# Designing a minibinder for a bacterial AMMECR1 domain-containing protein

Target sequence: MDSSAVKLARQSIDHFLNYGTQLPTPSNIPAELCGQAGVFVSLKKDGELRGCIGTFAPTRESIAAEIIANAISAGTEDPRFWPVTTDELPDLTVSVDILSAPERVESLAVLDPKRYGVIVKRGRRSGLLLPDLDGVDTVEEQISIAMNKAGIDPHEEIELYRFSVTRHT

Starting minibinder: MEERIFNFGEGLRVRMRGLRLSEEDIEELLRKLREKLEEIKRNGKVFIFLKSILESPDGDRYETVNYSFELRLDKETGIITVSPI

Predicted starting complex, target first:
């Protein structure tokens, strides 16, 4: 049974693919979706990543609104993949990560790729890697991947942040 | 999703599924894998980073995509699976 967050993400993608418009935020949102936070929507198909887009911090009036927008982006605007089609919807596994407020860290010692995601920043370039991803086993791997996502070269100095997620499935 | 399999020599095959990669991107990925061949045989996985400039699906713009791939070798089958991260 899908969580409320996942049901909303699925509804958003389905609405966009059928009508070409963004699903309006429902009037009766569960309390857990009323706050503000960064949100990532992750889509898998046949156990493999199909799309994953999100926001590092809240950009909309509610988590519900964030989910609605980021689901569309994960399904149709992830440049690594072709847009999701209506025929694919029944085959997707959807998860929604609601992010804690990131906190700046000065040491790699307080990181853990299973417990914490990371954000790396250099000027206006930033990159994020979610916690507990298959294949990402070390802090060094986590940082390297986040830097690459940001287009930050390995030699560059960075600001480093950690965060936790509540993963809805 | 479309599956593509590339023979890599020495009983190894590289499998990609559903990825938006140009032929140039694929060639560069395979070239970087060859540079890391000893590492993947030893460790069972490598990360390969690849920068691409791609036309958006609707043709409106070009955008830079910084791919991060995990390539994982199944030593029993010789299949190297390419997974974006």
């Amino acid at each position: 049974m899908d969580s409320s967050a996942v049901k909303l993400a699925r509804q958003s993608i389905d609405h966009f693919l059928n009508y070409g418009t963004q699903l309006p935020t429902p009037s009766n949102i569960p309390a857990e979706l009323c706050g503000q936070a960064g949100v990532f929507v992750s889509l898998k198909k046949d156990g493999e990543l199909r799309g994953c887009i999100g926001t590092f911090a809240p950009t909309r009036e509610s988590i519900a609104a964030e989910i609605i927008a980021n689901a569309i982006s994960a399904g149709t605007e992830d440049p690594r993949f072709w847009p999701v089609t209506t025929d694919e919807l029944p085959d997707l596994t959807v998860s929604v990560d609601i992010l804690s407020a990131p906190e700046r860290v000065e040491s790699l010692a307080v990181l853990d790729p299973k417990r914490y995601g990371v954000i790396v920043k250099r000027g206006r370039r930033s990159g994020l890697l979610l916690p507990d991803l298959d294949g990402v086993d070390t802090v060094e791997e986590q940082i390297s991947i986040a830097m690459n996502k940001a287009g930050i070269d390995p030699h560059e100095e960075i600001e480093l942040y950690r965060f936790s997620v509540t993963r809805h499935t | 999703m479309e599956e593509r399999i590339f023979n890599f020599g020495e009983g190894l095959r590289v499998r990609m599924r559903g990825l938006r990669l140009s032929e140039e991107d694929i060639e560069e990925l395979l070239r970087k894998l060859r540079e890391k061949l000893e590492e993947i045989k030893r460790n069972g996985k490598v990360f390969i980073f690849l920068k691409s400039i791609l036309e958006s699906p609707d043709g409106d713009r070009y955008e830079t995509v910084n791919y991060s791939f995990e390539l994982r070798l199944d030593k029993e089958t010789g299949i190297i699976t390419v997974s974006p991260i």

The structures and binding effects described here are computed predictions, and none has been measured.

## Binder strand 3 and the target helix

What happens when F49S replaces an aromatic ring on the binder's third strand with a small polar side chain?

Predicted binding is weaker, so the starting design remains the parent, the best design so far and the basis of the next variant. Binder Phe49 lies against Ser144, Ile145 and Asn148 of a target helix, whereas serine meets only Lys149. The pose shifts, and losses elsewhere include the salt bridge from binder Arg15 to target Glu48. The ring probably helps seat the whole binder.

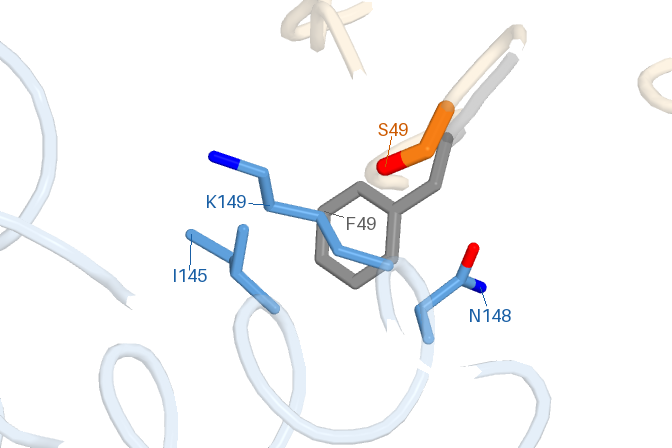
F49S near target Ile145, Asn148 and Lys149, with the old binder laid onto the new pose, the old side chain gray, the new one orange and target residues blue. In every panel, a dashed line is a polar contact in that particular model; some don't hold up in repeat predictions, and the text doesn't count them.

How does a long, charged side chain fare at the same position, in F49R?

Predicted affinity is much lower. The variant cannot be placed reliably on the target, so its contacts are unknown. A flexible, charged arginine is plausibly a poor substitute for a flat, nonpolar ring beside target Ile145.

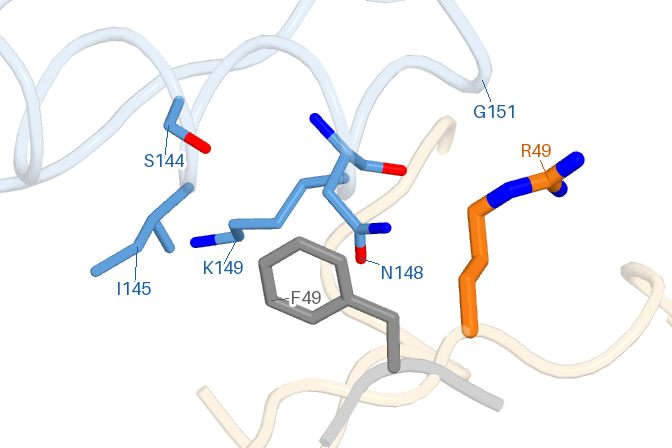
F49R with target Ser144, Ile145, Asn148 and Lys149.

What does K45N, also on strand 3, do?

Its predicted effect is strongly negative. In the parent, binder Lys45 forms salt bridges with target Asp137 and Glu141 and a hydrogen bond to the backbone of Gly135. The variant yields no dependable model of the complex, perhaps because asparagine lacks the charge and reach that suit this acidic patch.

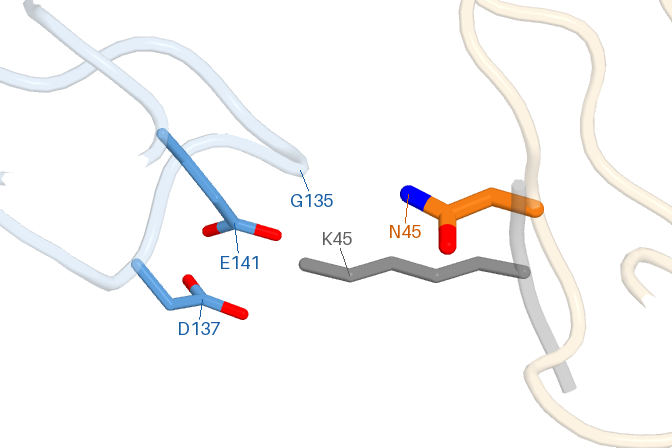
K45N with target Gly135, Asp137 and Glu141.

What follows when F47Y adds a hydroxyl to a ring on the same strand?

Predicted binding is far weaker. Like binder Phe47, the tyrosine rests against target Glu141 and Ile145, and it adds hydrogen bonds to Glu141 and the Gly135 backbone. However, other contacts disappear, including that of binder Phe49 with target Ser144. Fitting the hydroxyl in and stripping away its water may cost more than the new bonds return.

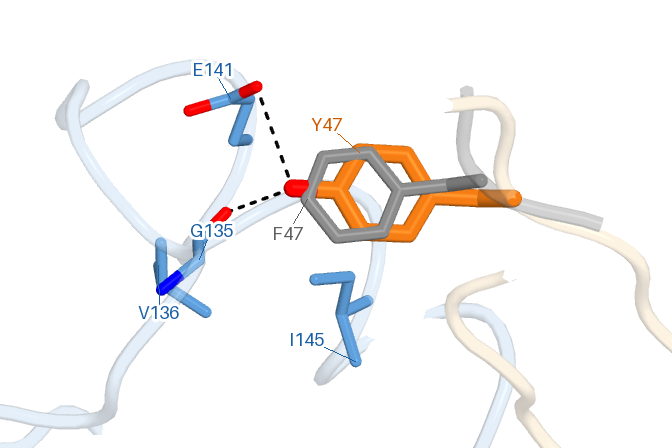
F47Y with target Gly135, Val136, Glu141 and Ile145.

## Around the target's Pro79–Trp82 loop

How does R20Y, in a binder loop, compare with the parent?

Predicted affinity is lower. Tyrosine preserves the backbone-to-backbone hydrogen bond with target Arg80 and the contacts with Phe81 and Trp82. It gives up arginine's hydrogen bond to the target's Pro79 backbone and its packing against Arg80, which suggests that a ring fits this loop less well.

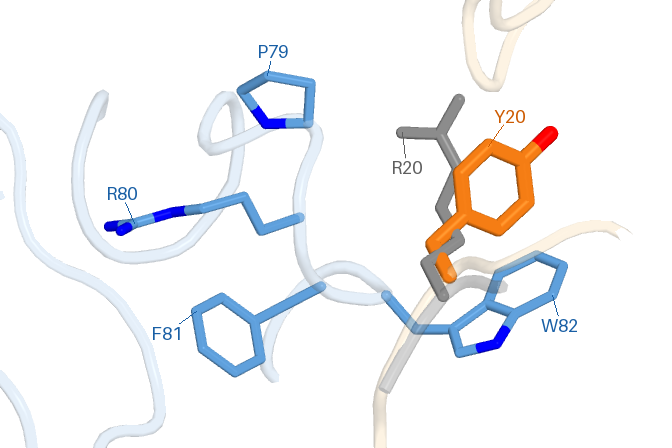
R20Y with target Pro79, Arg80, Phe81 and Trp82.

What follows when Y67F removes a hydroxyl on binder strand 4?

Predicted binding is stronger, and this variant becomes the parent. Binder Phe67 retains tyrosine's contact with target Arg80 and its backbone hydrogen bond to Asn148, and it now also lies against target Pro79. A wholly nonpolar ring may settle more easily beside proline's hydrocarbon ring.

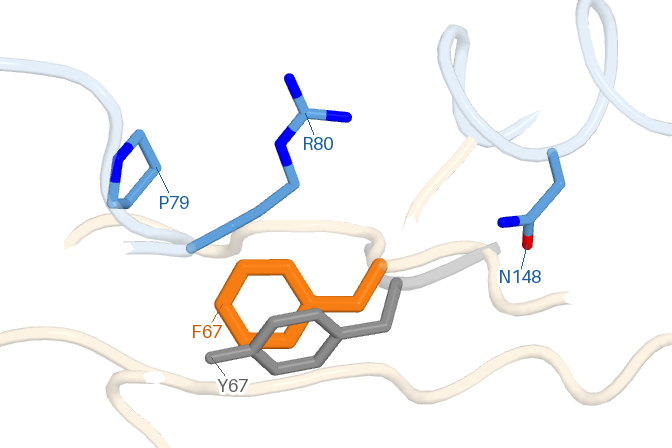
Y67F with target Pro79, Arg80 and Asn148.

With Phe67 in place, what is the effect of R17G on binder strand 2?

The predicted effect is negative. Binder Arg17 forms a salt bridge with Asp46 in another target loop, while glycine makes no lasting contact. Binder Asn66 also parts from target Asn148. The missing charge pair is a likely cause, and glycine may loosen the strand too.

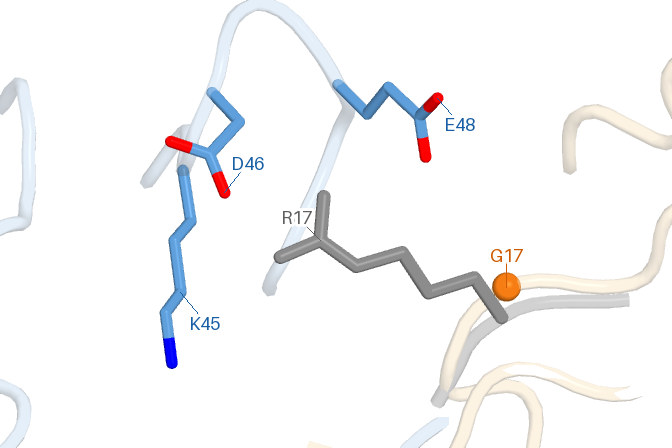
R17G with target Lys45, Asp46 and Glu48.

What about G18I, at the adjacent binder loop position?

Predicted affinity is sharply lower. Glycine only grazes target Arg80, Phe81 and Trp82, and isoleucine merely brushes the latter two. Farther away, binder Asn66 and Phe67 lose their contacts with target Asn148. Glycine permits backbone angles that isoleucine resists, so the swap may distort the loop.

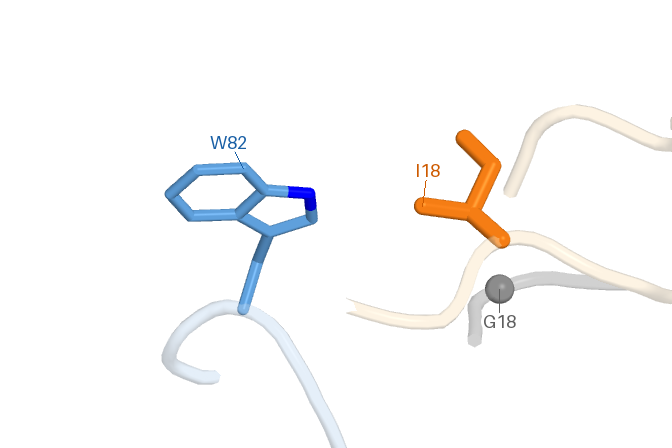
G18I with target Trp82.

How does the design respond when L54V shortens a side chain on binder strand 3?

Binding is predicted to be weaker. Leucine just reaches target Pro79, and valine has no consistent target contact. Binder Val65 gains a contact with target Lys149, but binder Asn66, Phe67 and Ser68 lose theirs with Asn148. Leucine may therefore help position the neighboring strand.

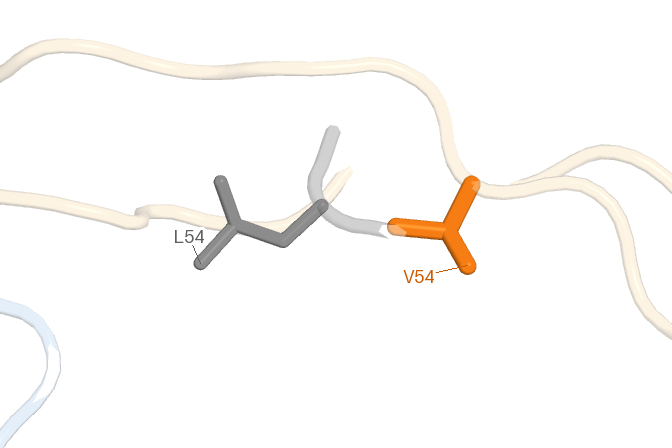
L54V with the old binder laid onto the new pose and no target residue near enough to draw.

## The target loops around Gly135 and Phe81

What does E70L do by trading an acid for a hydrophobic side chain on binder strand 4?

It gives higher predicted affinity, and the swap joins Y67F in the parent. Glutamate hardly meets target Gly135, whereas leucine sits against it, although binder Ile85 loses its backbone hydrogen bond to target Arg80. Leucine can cover the backbone that glycine leaves exposed, and removing a negative charge near target Asp134 and Asp137 may also help.

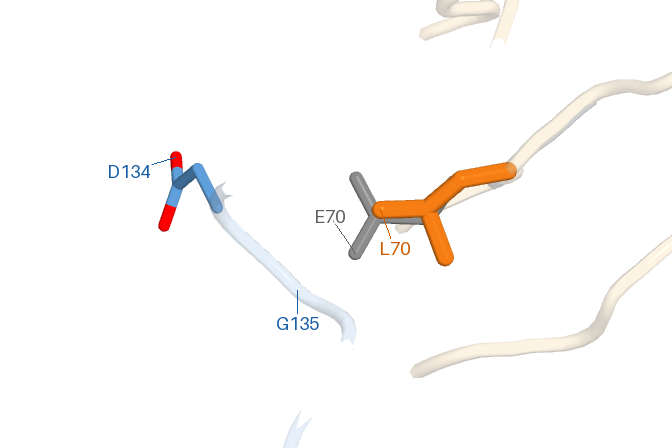
E70L with target Asp134 and Gly135.

How does R20F, in the binder loop after strand 2, fare on this parent?

Predicted binding is weaker. Here both arginine and phenylalanine share a backbone hydrogen bond with target Arg80 and touch Phe81 and Trp82, so the contacts do not explain the difference. As with tyrosine, the predictions prefer arginine to a ring.

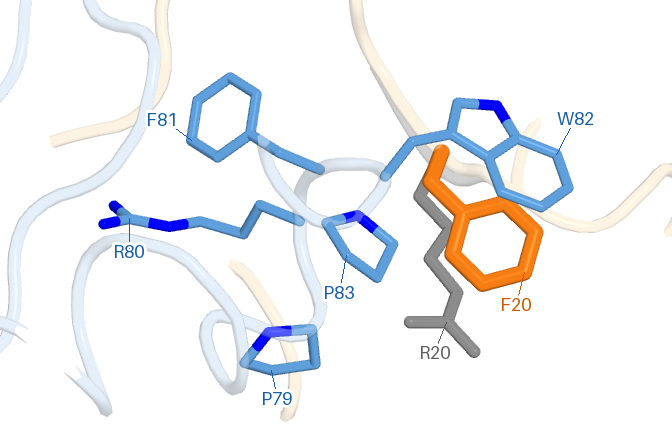
R20F with the target loop from Pro79 to Pro83.

What comes of R72K, which exchanges one basic residue for another on binder strand 4?

Predicted affinity is essentially unchanged, and the parent keeps Arg72. Lysine loses arginine's packing against target Asp134 but preserves the salt bridge, suggesting that charge matters more than exact shape here.

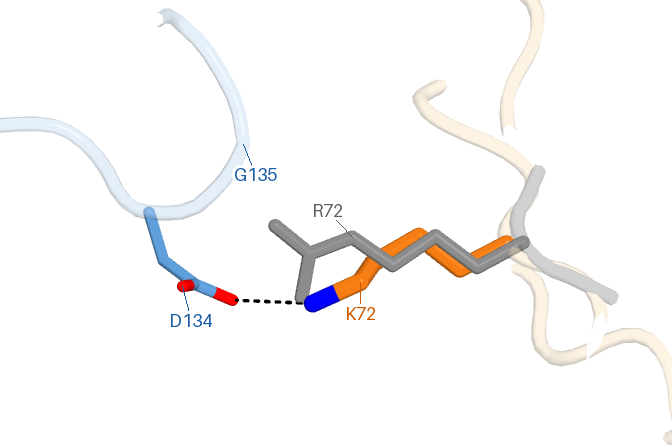
R72K with target Asp134 and Gly135.

## The surface around target Ile145

What happens when S68T adds a methyl group on binder strand 4?

The predicted effect is positive, and the swap is carried forward. In the parent, Ser68 only skims target Lys149, but threonine nestles against Ile145 and hydrogen-bonds to Asn148. Binder Phe47 and Phe49 add contacts with target Val136 and Ser144, respectively, and binder Ile85 regains its bond to target Arg80. Threonine suits strands, and its methyl and hydroxyl seem to match this partly nonpolar, partly polar surface.

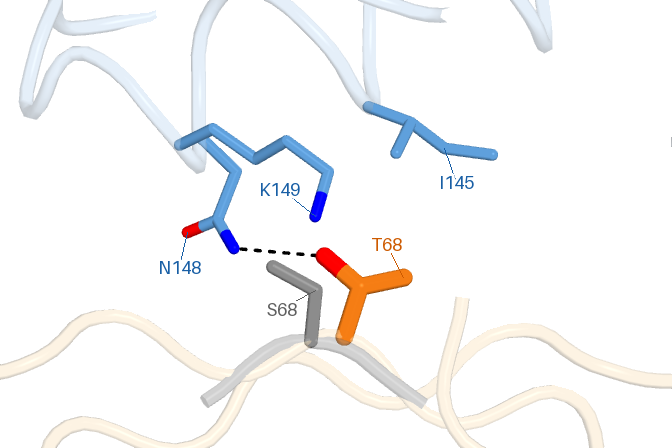
S68T with target Ile145, Asn148 and Lys149.

How does I85D, at the binder's C-terminus, affect the design?

Predicted binding is much weaker. Isoleucine lies against target Val136 and Ile145 while its backbone bonds to Arg80 and Lys149. Aspartate retains only the Arg80 bond, and its charge is probably unwelcome on that hydrophobic patch.

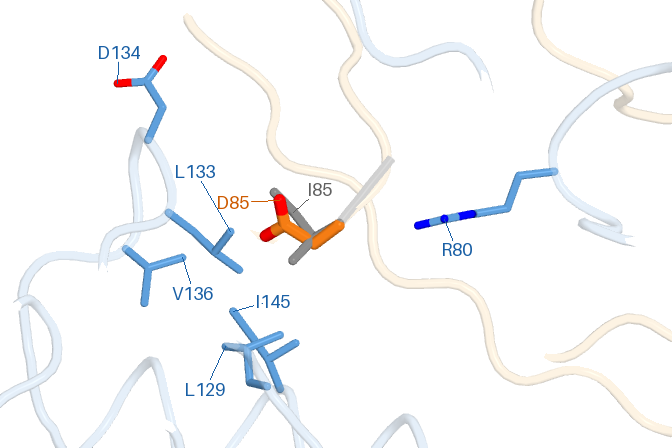
I85D with target residues including Arg80, Val136 and Ile145.

What does F49V do by putting a smaller hydrophobic residue on binder strand 3?

Affinity is predicted to be far lower. Valine touches target Asn148 but loses the ring's contacts with Ser144 and Ile145. Binder Phe47 also separates from target Val136, and binder Phe67 loses its bond to Asn148. Together with the serine and arginine variants, this suggests that the position needs both size and nonpolar character.

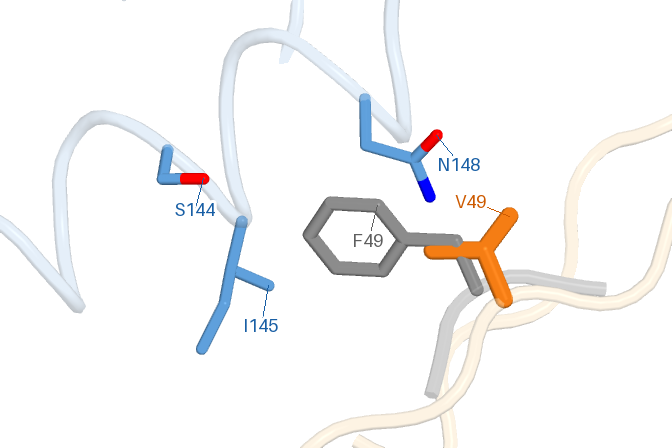
F49V with target Ser144, Ile145 and Asn148.

## The whole interface

The best design carries Y67F/S68T/E70L. Its predicted binding is far stronger than that of the starting design, and its interface is modelled with confidence.

Final sequence: MEERIFNFGEGLRVRMRGLRLSEEDIEELLRKLREKLEEIKRNGKVFIFLKSILESPDGDRYETVNFTFLLRLDKETGIITVSPI

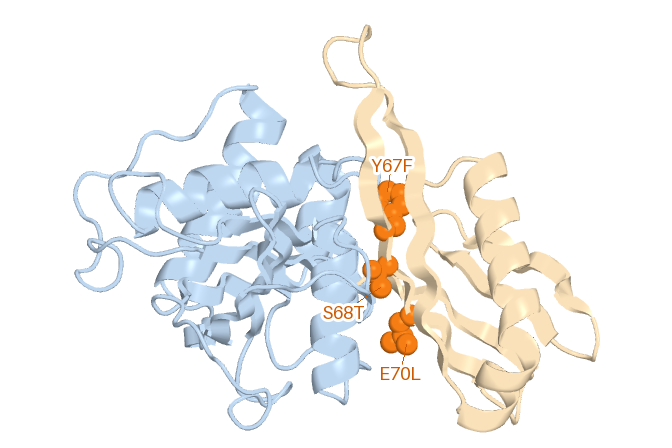
The final complex, with the target pale blue, the binder pale orange and the Y67F/S68T/E70L side chains as orange spheres.

The predictions favor a binder that covers the surface around target Ile145 with phenylalanines at 47 and 49 and isoleucine at 85, while threonine at 68 also bonds to target Asn148. They also favor nonpolar side chains against the target loops: binder Phe67 on Pro79 and Arg80, and binder Leu70 on Gly135. Positive charges suit the target's acids, with binder Lys45 facing Asp137 and Glu141, Arg17 facing Asp46, and arginine or lysine at 72 facing Asp134.

Binder Gly18, Arg20 and Leu54 are best kept. The predictions argue against a smaller or charged residue at 49, a hydroxyl on the ring at 47, an aromatic ring at 20, an acid at 85, and loss of the positive charge at 17 or 45.